The target is the type III effector HopPmaJ(Pto) from Pseudomonadota.

Target sequence: MTDFQQAQTEFLQQLEQDDHVFANTLAFIEQWYDFTPSAFQNGSVANAVDQNQGSCKVFALSQLLELTKEQTLQCFGEHYRDVLATPDVDNHHNLRRVLAEGTGNITFASFPLVVKA

Starting nanobody (both chains are numbered sequentially): QVKLEESGGGLVQAGGSLRLSCAASGRTFDSYEMGWFRQTPGKERELVAAINWLGRPTHYADSVKGRFTISRDNAKSTVYLQMNSLKPEDTAVYYCAAKSLLETTTYWGPGTQVTVSS

The two are predicted to dock like this:
């Protein structure tokens, strides 16, 4: 098992923990992937290349690792928990769209993640 | 949402140094990209320096490279701009900015005046 495969397995196990935070997801991506900012569409939520690039990273990771809806939301850590606790707040549009509709219909202008060499 | 407040500006002689601080209040400071901008009357705001959430500087304006250093202390929710070898051309209002990785809003501080006399 490669170091990357082991880190991936450990990351996926950590997603299920109540103490997983968004910074843990960012650190995993930064360690194993090169990121290039991209515009992306998340259902009806449009994101320019200079917007929401944390969501850009998570959604690209979700497609590469074939994450479930729940795993994808868990990548956002405390922000996912905040969204669940605040159903009437008009924020975190990317998370709220995925919560309501799942991970389908997410497209990128240019795919933003490449595994590091 | 995050609230930003700059401090450390003032009057300094050319060749001198100042250290600007930007205190952030609110949740999740460690998931924000932070930057310092400056503006002189009649000109657009110029990005001076930027730093990512890991504490790695990601940009310096050419006019400040080698003289200015951006840093952050996530435990104190504070971003710094160390300004050395100041020139009269550095005179401006300096603004701290925070950009969320998960929202479209950029938050700005009210700004602090830096004046470099000849």
């Amino acid at each position: 098992m490669t170091d990357f495969q082991q880190a991936q397995t450990e990351f996926l196990q950590q997603l299920e923990q109540d103490d997983h935070v968004f910074a843990n997801t960012l650190a995993f991506i930064e360690q194993w992937y090169d990121f290039t900012p991209s515009a992306f569409q998340n259902g009806s939520v449009a994101n320019a290349v200079d917007q929401n690039q944390g969501s850009c990273k998570v959604f690209a990771l979700s497609q590469l690792l074939e994450l479930t809806k729940e795993q994808t939301l868990q990548c956002f850590g405390e922000h996912y928990r905040d969204v669940l606790a605040t159903p009437d707040v008009d924020n975190h549009h990317n998370l709220r769209r995925v919560l309501a509709e799942g991970t389908g219909n997410i497209t990128f202008a240019s795919f933003p993640l490449v595994v590091k060499a | 949402q995050v609230k930003l407040e700059e401090s450390g500006g003032g009057l300094v002689q050319a060749g001198g140094s100042l250290r600007l601080s930007c205190a952030a209040s609110g949740r999740t400071f460690d998931s924000y990209e932070m930057g310092w901008f400056r503006q002189t009357p009649g000109k657009e705001r110029e990005l001076v320096a930027a730093i990512n959430w890991l504490g790695r500087p990601t940009h310096y304006a050419d006019s400040v490279k080698g003289r200015f250093t951006i840093s952050r202390d996530n435990a104190k929710s504070t971003v710094y701009l160390q300004m050395n070898s100041l020139k009269p051309e550095d005179t401006a209002v300096y603004y701290c900015a925070a950009k969320s990785l998960l929202e479209t809003t950029t938050y700005w501080g009210p700004g602090t005046q830096v004046t470099v006399s000849s």

All structures and effects on binding described here are computational predictions, not measurements.

Would L101->F, in the nanobody's CDR3, be expected to mature affinity?

Prediction: No, it erodes affinity. In the starting design, L101 rests against the target's F22 and L26, while its backbone hydrogen-bonds to the backbone of the target's Q53 and G54. With phenylalanine, the nanobody cannot be placed on the target with confidence, so there are no new contacts to interpret. A rigid ring may fit poorly where the backbones lie so close. The starting design remains the current lead.

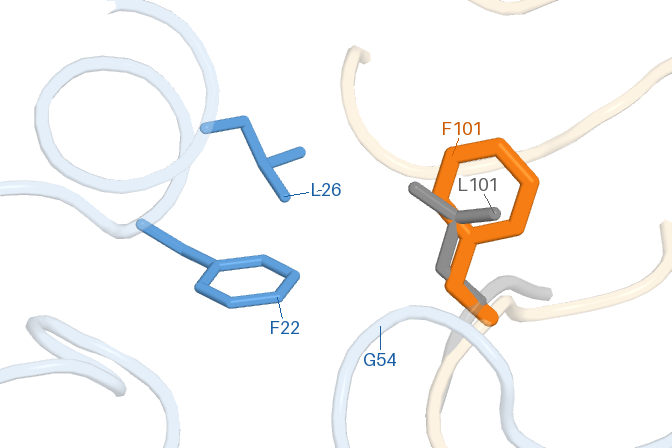
L101->F beside target F22, L26 and G54, with the old side chain in gray, the new one in orange and target residues in blue. Here and below, any dashes link polar atoms that lie close in one sampled model; the text counts only contacts that most of the models share.

Does W53->K, in CDR2, render the nanobody less effective at binding in the model?

Prediction: Yes, less effective. The nanobody's W53 lies against L26 on a target helix, and the lysine variant has no reliable binding pose. Trading a broad aromatic ring for a flexible, charged chain probably leaves that hydrophobic spot poorly covered. W53 stays.

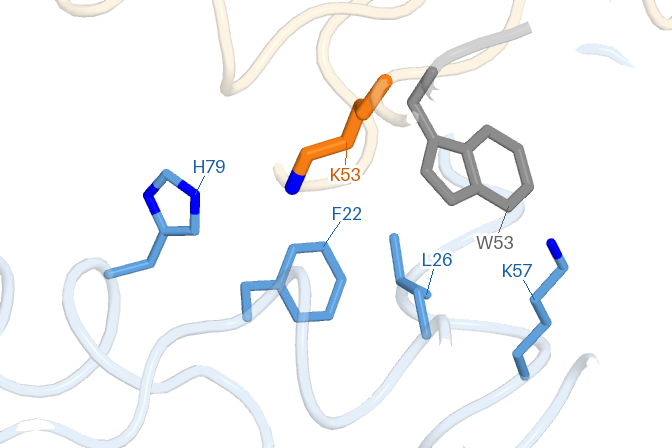
W53->K with target F22, L26, K57 and H79.

Is T28->S, in CDR1, predicted to raise, lower or preserve binding?

Prediction: It raises it. Threonine leans on the target's E78 and H79, whereas serine makes a hydrogen bond to E78. Both carry a hydroxyl, but without the methyl group it may be freer to turn toward the carboxylate. The current lead now includes S28.

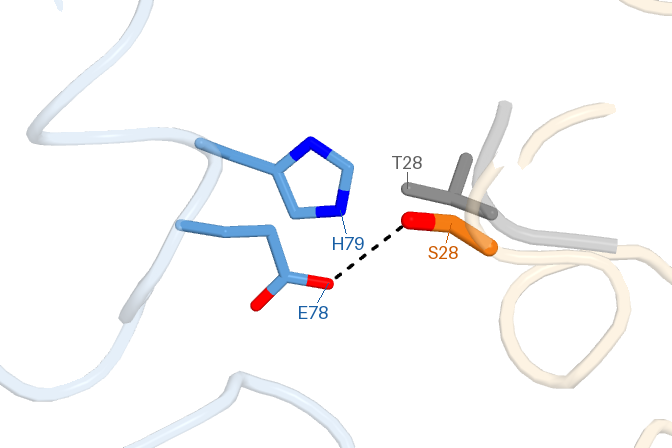
T28->S with target E78 and H79.

Would one anticipate the L101->G variant to bind less well than the current lead?

Prediction: Yes, much weaker binding is anticipated. Glycine removes the side chain that covers the target's F22 and L26, and no dependable pose emerges. It could in principle keep the backbone bonds to the target's Q53 and G54, but its flexibility may unsettle the loop that presents them. Leucine is kept.

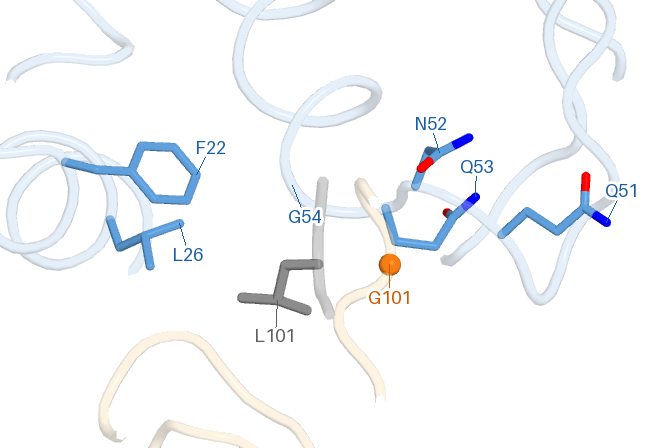
L101->G, laid onto the earlier design's pose, with target F22, L26, Q51, N52, Q53 and G54.

Suppose someone swapped in S28->Q. Would that be an upgrade for modelled binding?

Prediction: No, a downgrade. Serine's hydrogen bond to the target's E78 gives way to bonds from glutamine to the target's H79 and D82, along with packing on H79. The added contacts do not explain the decline. The E78 bond may be the more useful one, or the longer chain may be costly to hold in place. S28 stays.

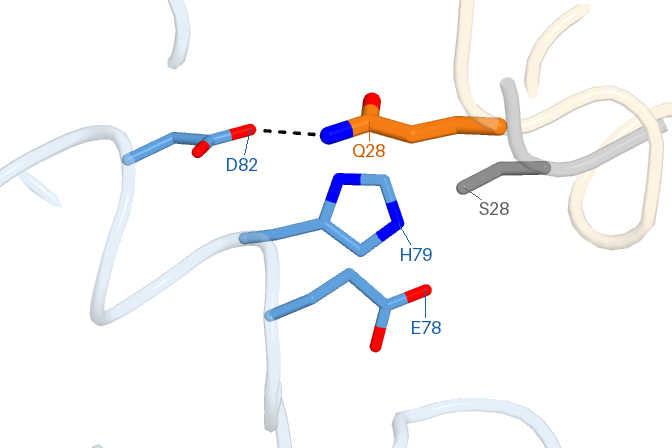
S28->Q with target E78, H79 and D82.

Does T104->P, in CDR3, strengthen or weaken the predicted complex?

Prediction: It strengthens it. Threonine and proline both sit against Q51 in a target loop, so the local partner is unchanged. Elsewhere, the nanobody's W53 picks up a contact with the target's K57. Proline restricts the backbone and may help hold CDR3 in its binding shape, although the contacts alone cannot show this. P104 joins S28 in the current lead.

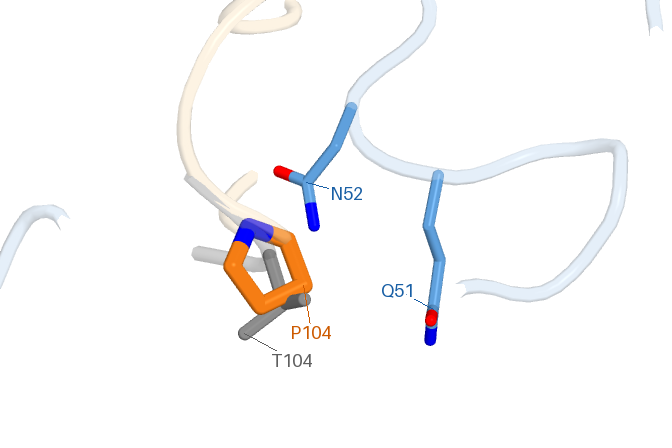
T104->P with target Q51 and N52.

Would L54->N, in CDR2, count as an affinity-maturing mutation in the model?

Prediction: Yes, it matures affinity by a wide margin. Leucine presses a nonpolar side chain against the target's acidic E30, while asparagine, of similar size, hydrogen-bonds to it. Other contacts shift too. The nanobody's W53 leaves the target's K57 and gains A27 and E30, and the nanobody's S31 forms a hydrogen bond to the target's H79. The gain plausibly reflects both a better partner for the carboxylate and better seating of the loops. N54 is carried forward with S28 and P104.

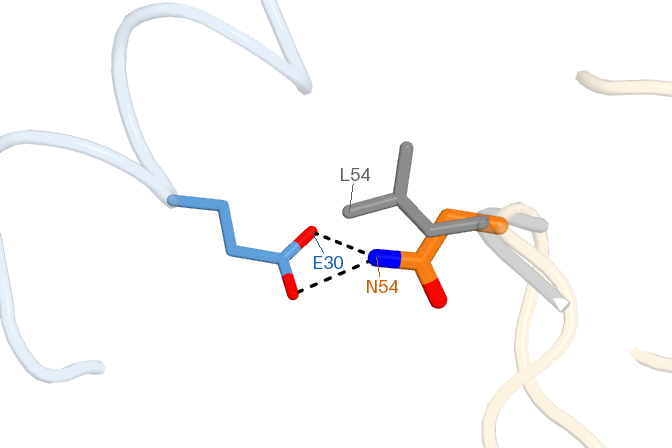
L54->N with target E30.

Is L102->Y, in CDR3, expected to make the nanobody less effective at binding?

Prediction: Yes, far less effective. L102 nestles among the target's F22, G54, S55, F76, H79 and H92. Tyrosine keeps F22, H79 and H92 and adds a hydrogen bond to H79, but loses G54, S55 and F76.

Its neighbors suffer as well. The nanobody's L101 loses its backbone bond to the target's Q53, and the nanobody's E103 loses both its contact with the target's N91 and its bond to the backbone of H92. The larger ring probably cannot settle as deeply and displaces the loop. Leucine is retained.

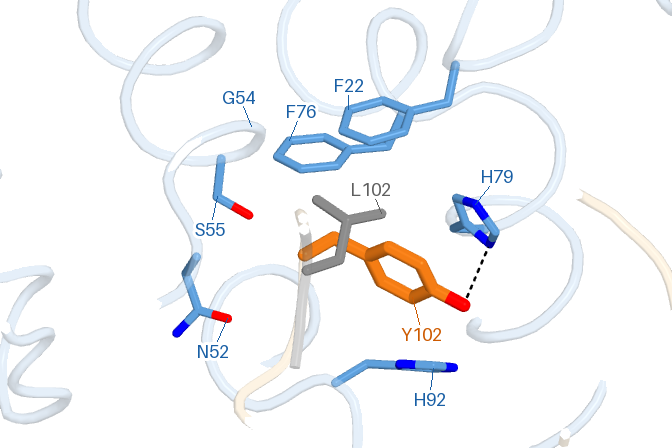
L102->Y with target F22, N52, G54, S55, F76, H79 and H92.

Does R27->I, in CDR1, raise, lower or preserve computed binding?

Prediction: It roughly preserves it. Arginine forms a salt bridge with the target's D82, while isoleucine makes no lasting contact with the target. The nanobody's W53 also slips off the target's E30. The salt bridge thus appears dispensable, perhaps because water competes well for both charges. With nothing gained, the current lead keeps R27.

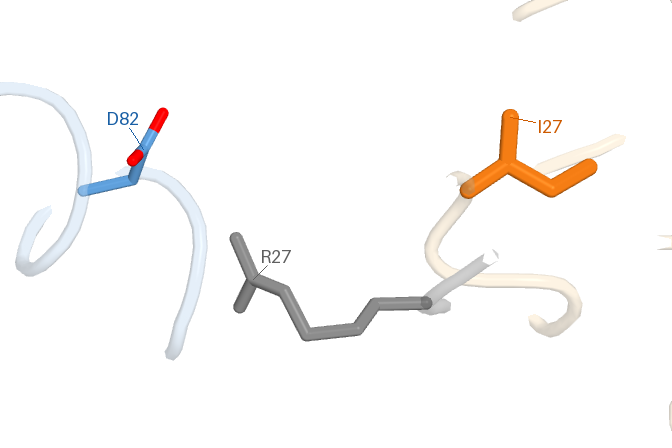
R27->I with target D82.

Should the L102->Q variant be expected to bind less well than the current lead?

Prediction: Yes, far weaker binding is expected. Leucine's snug fit among the target's F22, F76 and their neighbors is replaced by an uncertain pose for the whole nanobody. Glutamine is closer to leucine in size than tyrosine is, but its amide is probably costly to bury among these rings. Together, the two variants suggest that the pocket selects for both shape and nonpolar character. L102 stays.

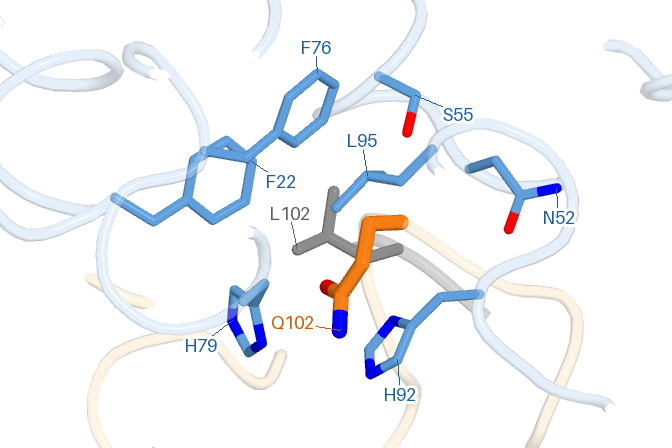
L102->Q with target F22, N52, S55, F76, H79, H92 and L95.

If someone swapped in R27->E, would predicted binding get an upgrade?

Prediction: No, a major downgrade. The salt bridge to the target's D82 disappears, glutamate finds no stable partner, and the nanobody's D30 loses its contact with the target's A23. Isoleucine gave up the same salt bridge with little effect, so the likelier cause is the new negative charge near the target's acidic E78 and D82. R27 is kept.

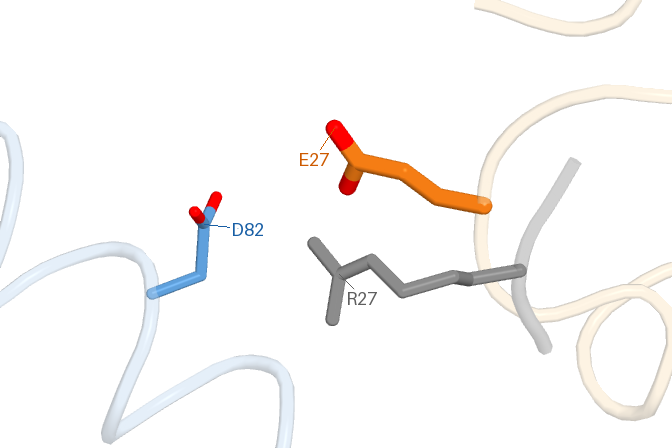
R27->E with target D82.

Is S28->G predicted to strengthen or weaken the complex?

Prediction: It weakens it greatly. Serine hydrogen-bonds to the target's E78, which glycine only grazes. Losing the hydroxyl, and possibly loosening CDR1, would account for this. Since threonine and glutamine also trail serine, the position seems to favor a small polar side chain that can bond to E78. The current lead is unchanged.

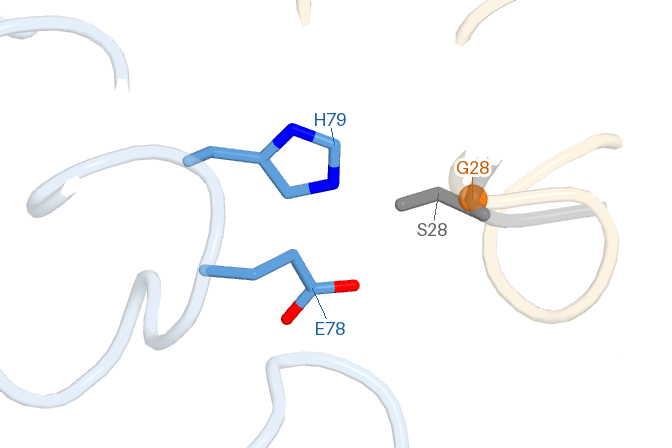
S28->G with target E78 and H79.

Would the CDR1 mutation D30->W be considered affinity-maturing in the model?

Prediction: No, it erodes affinity. The nanobody's D30 touches the target's A23 and sits near the like-charged E78. Tryptophan removes that charge pairing and still touches A23, but gains no other partner. The contacts do not explain the loss, though the bulky ring may suit the loop poorly. D30 stays.

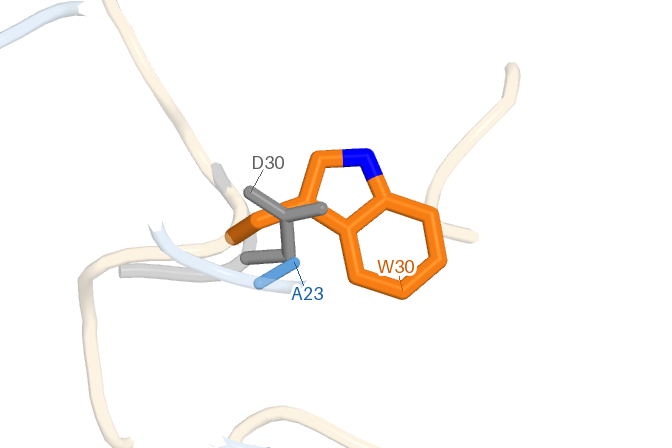
D30->W with target A23.

Does S31->H, also in CDR1, leave the nanobody less effective at binding in the prediction?

Prediction: Yes, much less effective. Serine lies against the target's F22 and hydrogen-bonds to its H79. Histidine touches both but makes no such bond. The space probably suits a small hydroxyl better than a ring, particularly as the same two target residues also line the pocket for the nanobody's L102. S31 is retained.

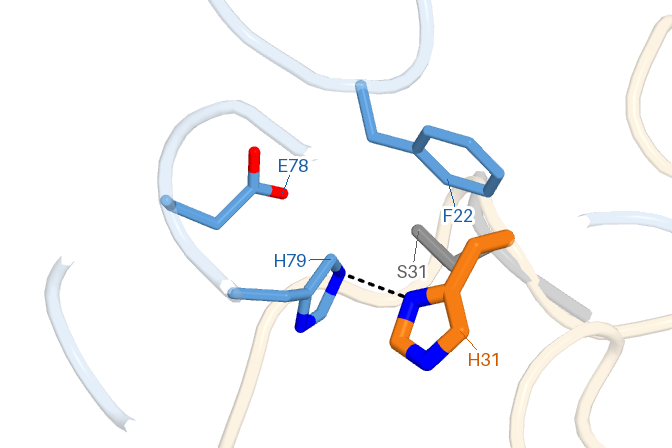
S31->H with target F22, E78 and H79.

Would L101->W raise, lower or preserve modelled binding?

Prediction: It lowers it sharply. In the current lead, L101 contacts the target's F22 and makes backbone bonds to its Q53 and G54. With tryptophan, the model settles on no trustworthy pose. Phenylalanine and glycine also fared worse than leucine, which suggests that the site needs some hydrophobic filling but accommodates aromatic rings poorly. L101 stays.

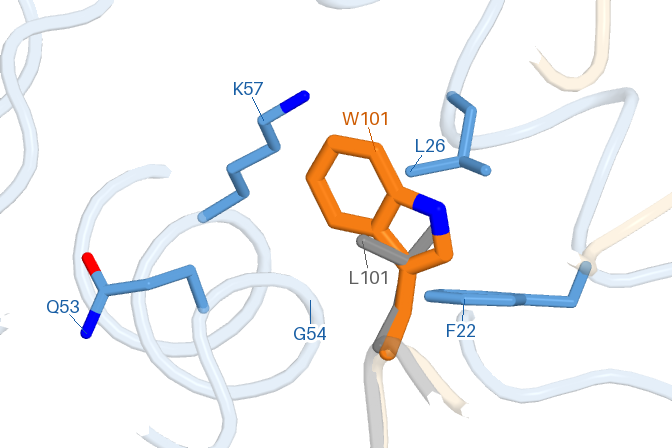
L101->W with target F22, L26, Q53, G54 and K57.

Would one anticipate weaker binding from R56->A, in CDR2, than from the current lead?

Prediction: No, comparable binding is anticipated. Arginine forms a salt bridge with the target's E30, while alanine has no persistent target contact, and the nanobody's W53 loses its touch on E30 too. The charge pair seems to contribute little, possibly because the nanobody's N54 already gives E30 a hydrogen-bond partner. The current lead keeps R56.

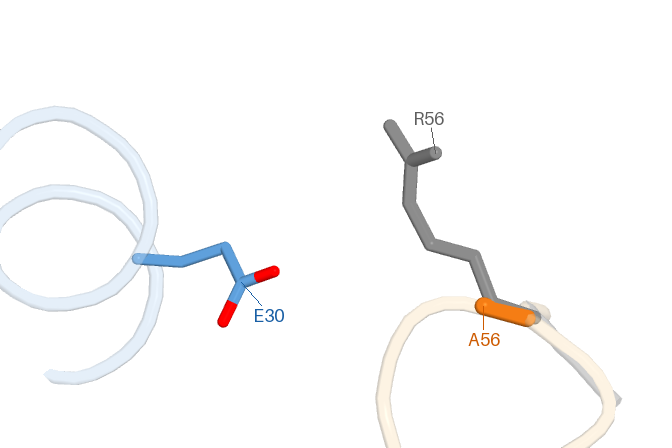
R56->A with target E30.

Suppose someone swapped in R56->E. Would that be a predicted upgrade for binding?

Prediction: No, more of a wash. The salt bridge becomes a pairing of like charges with the target's E30, and the nanobody's W53 again loses contact with that residue. The contacts do not explain why this is tolerated, though the glutamate may be exposed enough for water to screen it. Charge reversal evidently matters much less here than at position 27 in these models. R56 stays.

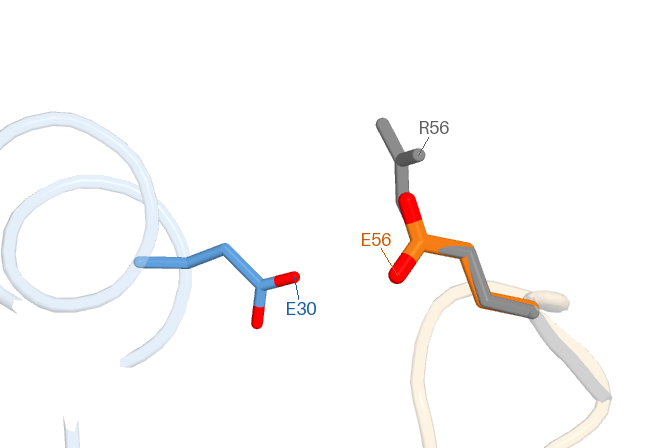
R56->E with target E30.

The best design overall carries T28->S/L54->N/T104->P. Its modelled interface is confident, and it is predicted to bind far better than the starting nanobody.

Final sequence: QVKLEESGGGLVQAGGSLRLSCAASGRSFDSYEMGWFRQTPGKERELVAAINWNGRPTHYADSVKGRFTISRDNAKSTVYLQMNSLKPEDTAVYYCAAKSLLEPTTYWGPGTQVTVSS

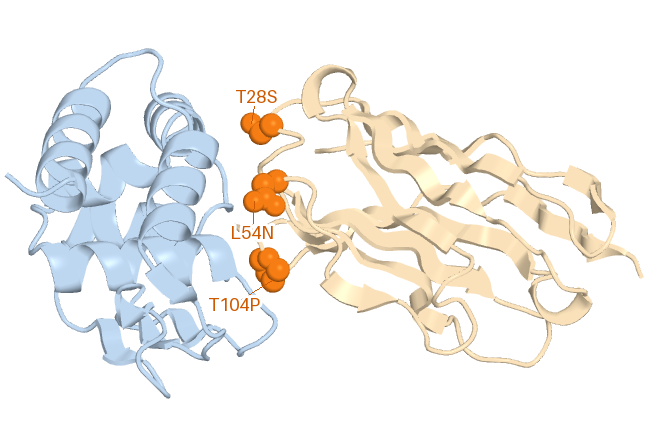
The whole final complex, with the target in pale blue, the nanobody in pale orange and side chains that differ from the start as orange spheres.

What does this target want from a binder?

The predictions favor a CDR3 anchored by two leucines. L102 fills the pocket around the target's F22, F76, H79 and H92, while L101 covers F22 and pairs its backbone with the target's Q53 and G54. Alongside them, the nanobody's K99 and E103 hydrogen-bond to target loops, though neither was varied, and proline is preferred to threonine at position 104, against the target's Q51.

In CDR2, the models favor the broad ring of W53 across the target's A23, L26, A27 and E30, with asparagine at position 54 bonding to E30. In CDR1, they favor small hydroxyl side chains, with S28 bonding to the target's E78 and S31 to its H79. The salt bridges from the nanobody's R27 and R56 appear optional.

On the nanobody, the predictions argue against aromatic rings at 101 or 102, glutamine at 102 or 28, glycine at 28 or 101, lysine at 53, bulky rings at 30 or 31, and a negative charge at 27. Overall, they favor closely fitted hydrophobic anchors surrounded by short, well-placed hydrogen-bonding side chains.